Designing a minibinder against a molybdopterin synthase sulfur carrier

The binder covers a largely hydrophobic patch of strands on its target, together with the neighbouring loops and part of the C-terminal tail. That target is the molybdopterin synthase sulfur carrier subunit from green plants, and the binder is a helical protein of 93 residues. All structures and binding outcomes described here come from computation, and none has been measured.

Target sequence: MESQGKENDNVVVDVLFFARAREIAGVSQMKLELRASSTTRDCVEELLSRFPGLEEIKGVLIVALNHEYVCEPSQLKHGDEVALIPPVSGG

Starting binder sequence: SVTNLFRRGYRLAESVLERGELDLDEARRVLQELEDAYRRLGEPILLFAAQLVQNIIYFARDVDELGDPNAIRYFRLIASIFEKEAEKAAAAQ

Predicted complex (target, then binder):
């Protein structure tokens, strides 16, 4: 039984920041390394840790995974694209 | 129909990307119809689609007048989402 290999099971996703999320993060994209069992929720939690300003929009932030709307946390795969899409309040 | 609303959303984003033009009256009509459909049907994708149309209206000049690479990437994402949702809705009929 081999327990040493799980550090090699990480996935790397491409995170895209749009609109207000881009302004808060200060970058338009980044690569993020996560554990193999990570979901879109885990991805957002890590991004909140790295960019605390995102807390201001976390309740209204919409996530697209590979150009698809994500309603429930979805398991991530290596090379996935995660887009952070805040709403625009125009009234 | 919901399929038609998603196709109209696709065309709004496409018109900005290809021709640098946005029909604001059509965009506002699509927005209102998506909101009305959400009130009737309760599907979260309809609320999200309405938000995408709001983003098209807000950022169209950043694509057209500024050629902003980030805004262009955003409109391509929006168009792709509308295209996929239109395909899903059409298949469900």
């Amino acid at each position: 039984m081999e327990s040493q290999g799980k550090e090699n099971d990480n996935v790397v996703v491409d995170v895209l920041f749009f609109a207000r999320a881009r302004e808060i993060a200060g970058v338009s994209q980044m690569k993020l390394e996560l554990r193999a069992s990570s979901t879109t929720r885990d991805c957002v939690e890590e991004l909140l840790s790295r960019f605390p300003g995102l807390e201001e929009i976390k309740g209204v932030l919409i996530v697209a995974l590979n150009h698809e709307y994500v309603c429930e946390p979805s398991q991530l795969k290596h090379g996935d694209e995660v887009a952070l899409i805040p709403p625009v309040s125009g009234g | 129909s919901v399929t038609n609303l998603f196709r109209r959303g696709y065309r709004l984003a496409e018109s900005v990307l290809e021709r640098g033009e946005l029909d604001l009256d059509e965009a506002r009509r699509v927005l209102q119809e998506l909101e009305d459909a959400y009130r009737r049907l309760g599907e979260p994708i309809l609320l999200f689609a309405a938000q995408l149309v709001q983003n098209i209206i807000y950022f169209a000049r950043d694509v057209d007048e500024l050629g902003d690479p980030n805004a262009i990437r955003y409109f391509r994402l929006i168009a792709s989402i509308f295209e996929k949702e239109a395909e899903k809705a059409a298949a469900a009929q």

At the start, the binder's helix 3 lies against target Tyr69, Ile62, Ile85, Ala19 and Val88, while helix 4 covers target Phe18, Ile85 and His67. Each design below is made from, and compared with, the best so far, called the working design.

We begin with Tyr74Val, in helix 4, where the tyrosine rests against target Phe18 and Ile85. The predicted effect is strongly negative, and the tyrosine stays. No reliable bound arrangement emerges, so there are no new contacts to inspect. Valine may be too short to reach this hydrophobic patch.

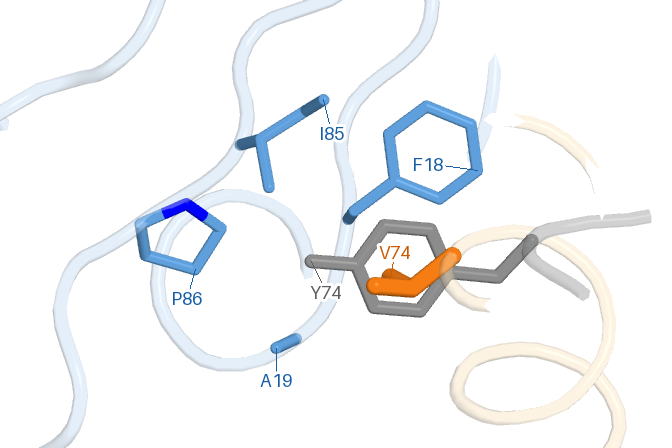
Tyr74Val near target Phe18 and Ile85, with the old side chain in gray, the new one in orange and target residues in blue. Each close-up shows one of several predicted models, with close polar atoms joined by dashes; the description keeps to bonds found in a majority of the models.

Tyr74Leu replaces the same tyrosine over target Phe18 and Ile85. Predicted affinity rises sharply, and this becomes the working design. Leu74 keeps only the Phe18 contact. Elsewhere, binder Phe59 takes over from Asn55 against target Val88, and binder Arg73 reaches target Leu16. Leucine plausibly offers the reach that valine lacks while letting the helices settle better than the bulky ring does.

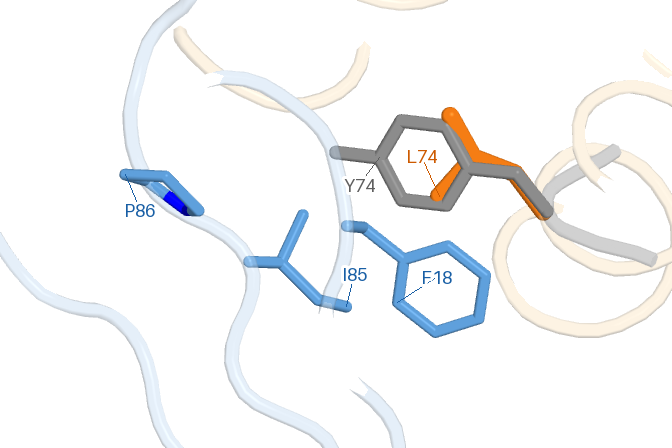
Tyr74Leu beside target Phe18, Ile85 and Pro86.

Asn55Gln lengthens a helix 3 residue that only grazes target Ala19 and the stretch from Ile85 to Val88. The modelled interface deteriorates, so asparagine is retained. Glutamine hydrogen-bonds to the backbone of target Pro86 and touches Val88, but binder Phe59 leaves target Ala19 and binder Arg73 loses its hydrogen bond to target Gln29. Accommodating the longer side chain may shift the binder unfavorably.

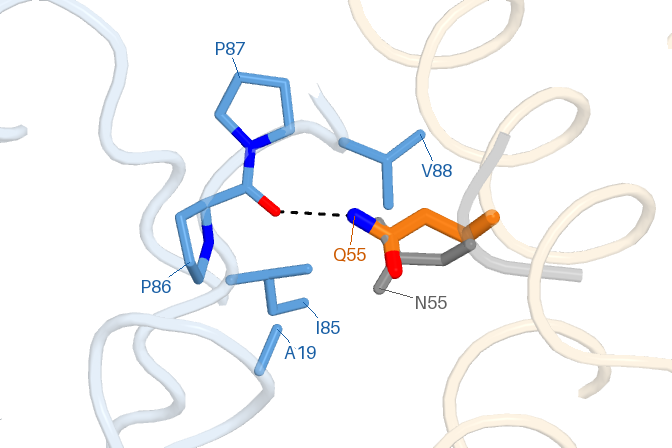
Asn55Gln with target Ala19, Pro86 and Val88.

Phe48Met exchanges a helix 3 ring that lies against target Ile62 and Tyr69 for a flexible chain. The mutation is predicted to stabilize the complex and is carried forward. Methionine keeps both partners, while binder Leu52 gains contact with target Ile62 and binder Leu74 with target Ile85. Its flexibility probably lets the surrounding side chains fit more closely.

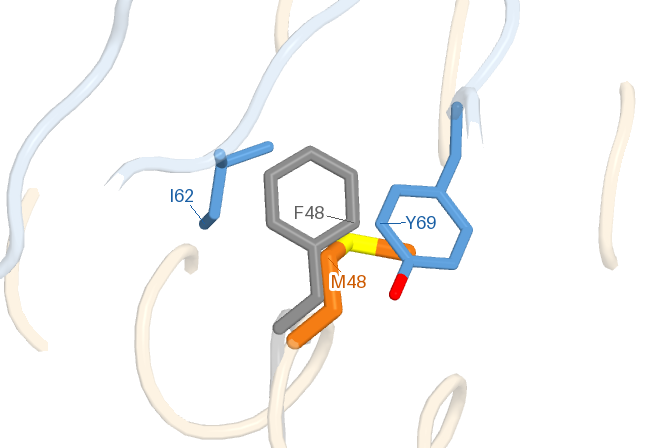
Phe48Met against target Ile62 and Tyr69.

Asn55Tyr returns to the asparagine, which in the current working design hydrogen-bonds to the backbone of target Pro86. Predicted affinity falls steeply, and the mutation is dropped. Tyrosine keeps that bond and spreads over target Ala19 and Ile85 through Val88, but binder Leu52 loses target Ile62 and Ile85, and binder Phe59 loses Ala19. As with glutamine, a larger residue seems to gain local contacts at the expense of the overall fit.

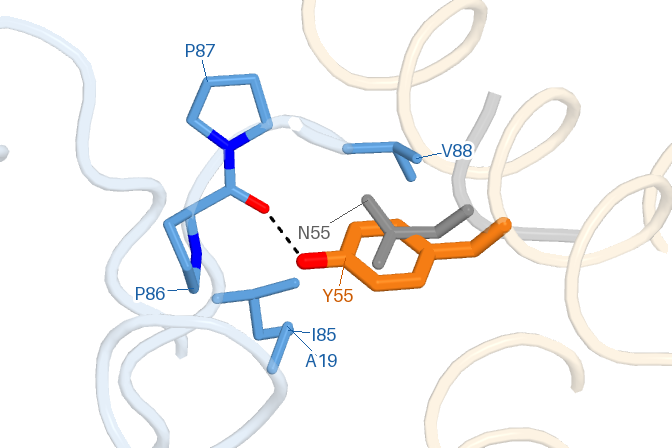
Asn55Tyr with target Ala19 and the segment from Ile85 to Val88.

Pro44Val alters a helix 3 proline that now only brushes target Tyr69. The predicted effect is neutral, and proline stays. Valine is just as marginal to the interface, which probably explains the indifference, despite a new contact between binder Lys88 and target Glu68.

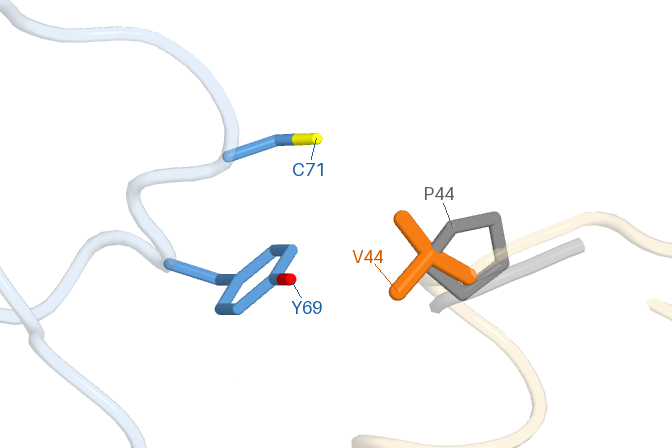
Pro44Val near target Tyr69 and Cys71.

Leu77Ile reshapes a helix 4 side chain lying among target Phe18, His67 and Ile85. The modelled interface improves, and isoleucine joins the working design. It keeps Phe18 and His67, although both it and binder Leu52 give up Ile85. Farther along, binder Ser80 moves its hydrogen bond to the backbone of target His67, binder Ile81 meets target Glu68, and binder Lys84 trades contact with His67 for a salt bridge to Glu68. The benefit may come from this reseating of helix 4 along the loop.

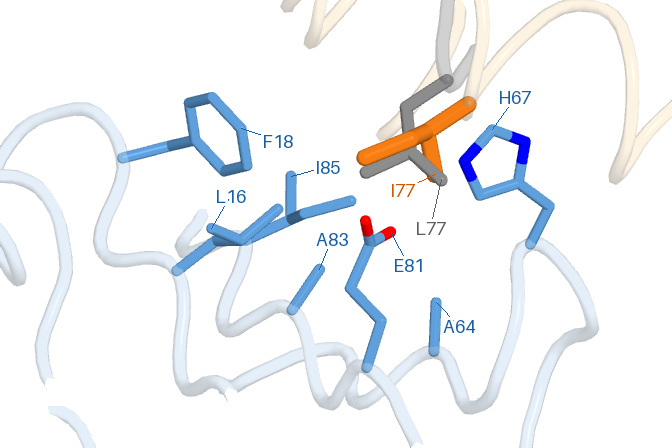
Leu77Ile among target residues including Phe18, His67 and Ile85.

Leu52Tyr puts an aromatic ring in helix 3, where leucine touches target Ile62. This is predicted to diminish binding and is not kept. Tyrosine reaches both Ile62 and Ile85, and gains elsewhere include a salt bridge from binder Asp68 to target Arg22, but binder Ser80 loses its bond to the target His67 backbone. The ring may be bulky enough to tilt the binder.

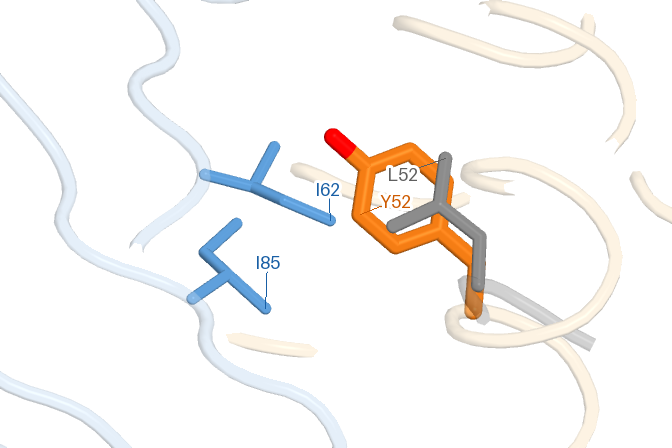
Leu52Tyr beside target Ile62 and Ile85.

Leu52Ile swaps that same leucine on target Ile62 for its isomer. Predicted affinity falls, and leucine remains. Isoleucine still touches Ile62, while binder Ile81 parts from target Glu68. These contacts explain little, though the two mutations together suggest that leucine's particular shape matters here.

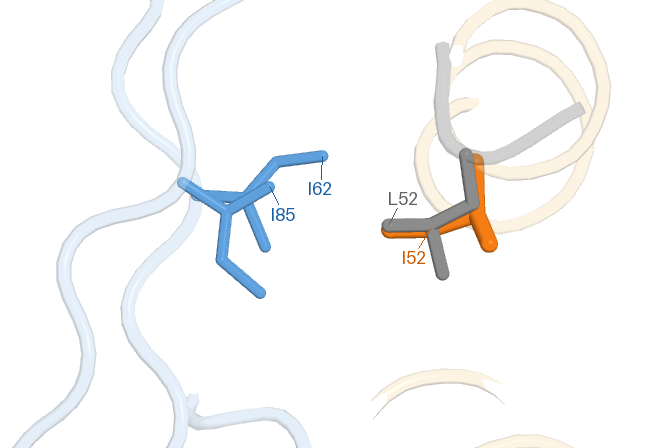
Leu52Ile beside target Ile62 and Ile85.

Ile77Ser places a small polar residue where isoleucine contacts target Phe18 and His67. The mutation is predicted to destabilize the complex greatly, so isoleucine is kept. Serine hydrogen-bonds to His67 but no longer covers either ring. That bond apparently cannot replace the nonpolar surface that leucine or isoleucine buries.

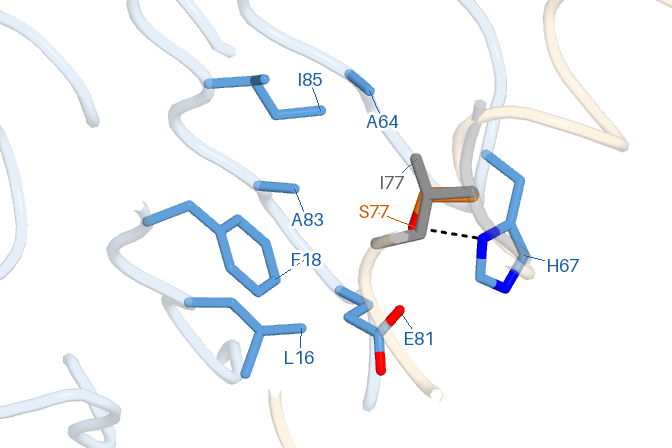
Ile77Ser with target Phe18, His67 and their neighbours.

Arg73Trp + Ile77Asn + Glu85Tyr changes three residues of helix 4. Arg73 touches target Leu16, hydrogen-bonds to Gln29 and forms a salt bridge with Glu81. Binder Ile77 sits on target Phe18 and His67, and binder Glu85 scarcely reaches target Tyr69. The modelled interface deteriorates severely, and all three are discarded. The binder cannot be placed on the target with confidence. A polar residue at 77 is a reasonable suspect, given the serine result, but the effects cannot be separated.

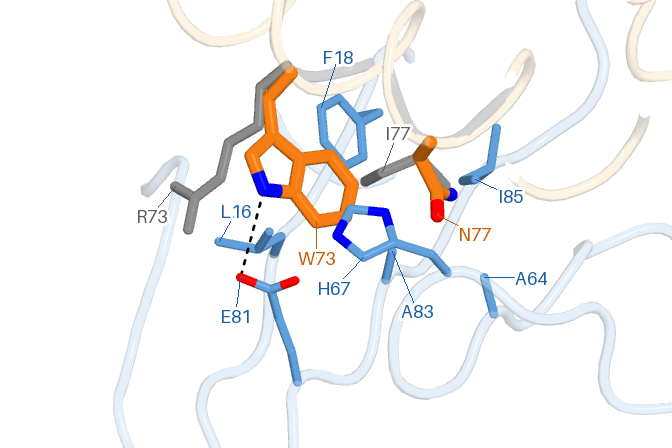
Arg73Trp + Ile77Asn with target Leu16, Phe18, His67 and Glu81.

Lys84Ser shortens the helix 4 lysine that leans on target Glu68 and pairs with its charge. Predicted affinity is about unchanged, and the working design keeps lysine. Serine hydrogen-bonds to Glu68 instead. Salt bridges at an interface's edge compete with water, so a neutral polar contact may serve about as well.

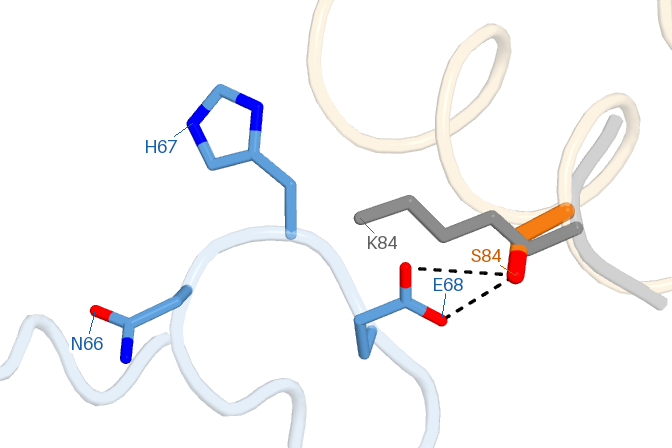
Lys84Ser beside target Asn66, His67 and Glu68.

Phe59Asn removes a helix 3 ring that contacts target Ala19 and Val88. The modelled interface is neither better nor worse overall, and phenylalanine stays. Asparagine only skims Val88, and binder Ile81 loses target Glu68. These contacts seem to contribute little, which cautions against blaming the earlier results at positions 55 and 52 on their loss alone.

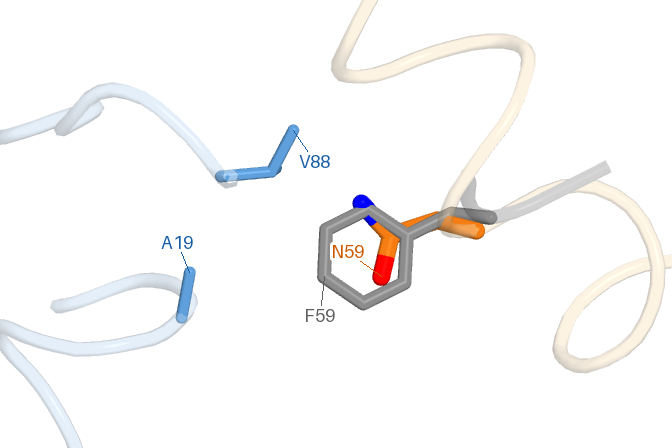
Phe59Asn near target Ala19 and Val88.

In Tyr58Ser + Phe59Ile + Lys84His, the original tyrosine touches target Val88, the phenylalanine touches Ala19 and Val88, and the lysine pairs with Glu68. The predicted effect is negative, and the set is left behind. Both new helix 3 residues contact Val88, and binder Ser58 and Asn55 hydrogen-bond to its backbone. Binder His84 touches Glu68 without a salt bridge, while binder Ser80 loses its bond to the target His67 backbone. Removing both rings together may be costly, but no single mutation can be blamed.

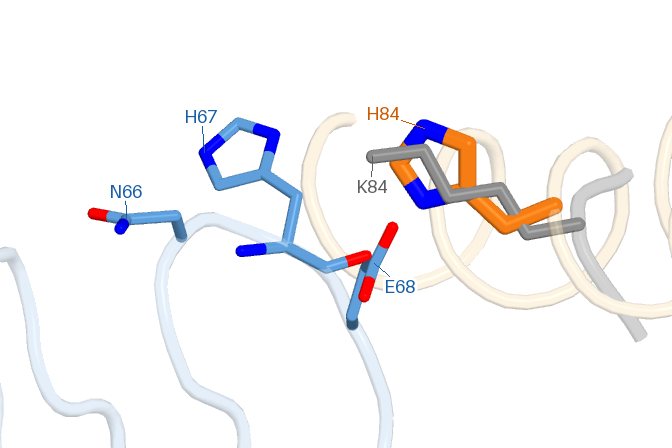
Lys84His beside target Asn66, His67 and Glu68.

Tyr58Arg changes only the tyrosine lying on target Val88. Predicted affinity holds roughly steady, so tyrosine is retained. Arginine also rests on Val88, presumably using the nonpolar part of its long side chain in place of the ring.

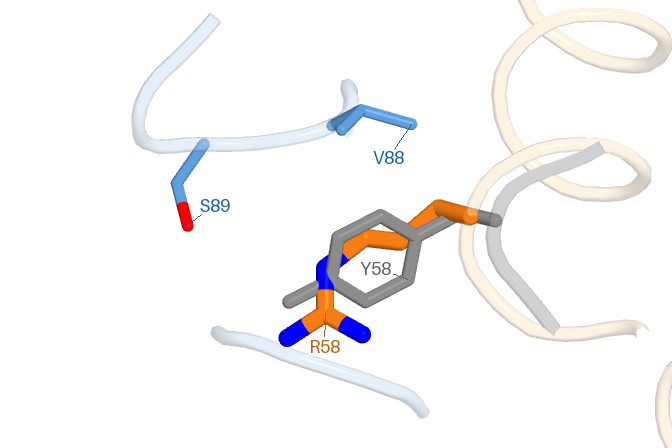
Tyr58Arg next to target Val88 and Ser89.

Leu31Lys + Ile45Val + Ser80Asp spans three helices. Leu31, in helix 2, has no persistent target contact, Ile45 touches target Tyr69, and Ser80 lies against target His67 and hydrogen-bonds to its backbone. The combination is predicted to boost binding and becomes the working design. Lys31 remains off the interface, Val45 keeps Tyr69, and Asp80 bonds to the His67 side chain, while binder Gln54 gains contact with target Val88. A carboxylate is a good acceptor for histidine and may contribute, but the credit belongs to the set.

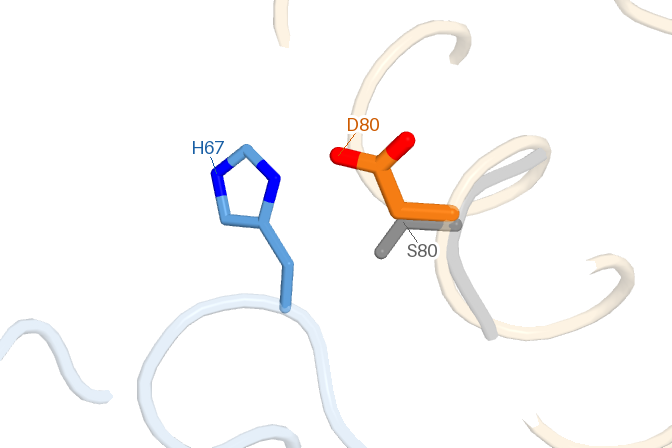
Ser80Asp beside target His67.

The best design overall carries Leu31Lys + Ile45Val + Phe48Met + Tyr74Leu + Leu77Ile + Ser80Asp. Its predicted binding is far better than that of the start, and its interface is modelled with confidence.

Final binder sequence: SVTNLFRRGYRLAESVLERGELDLDEARRVKQELEDAYRRLGEPVLLMAAQLVQNIIYFARDVDELGDPNAIRLFRIIADIFEKEAEKAAAAQ

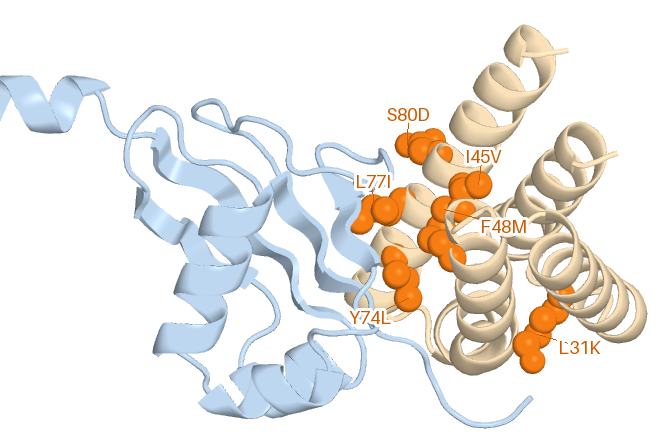
The whole final complex, with the target in pale blue, the binder in pale orange and side chains that differ from the start as orange spheres.

Against this target, the predictions favor medium-sized, nonaromatic hydrophobic side chains at the centre of the interface: binder Leu74 over target Phe18 and Ile85, Ile77 over target Phe18 and His67, Met48 against target Ile62 and Tyr69, and Leu52 on target Ile62. Around them, they favor a compact asparagine at 55 beside the target's tail, and the best design places a hydrogen-bonding aspartate at 80 against target His67. Binder positions 44, 58, 59 and 84 each tolerate the single mutation tried. The predictions argue against a short side chain at 74, a small polar one at 77, tyrosine or isoleucine at 52, and extra bulk at 55, even when that bulk adds contacts of its own.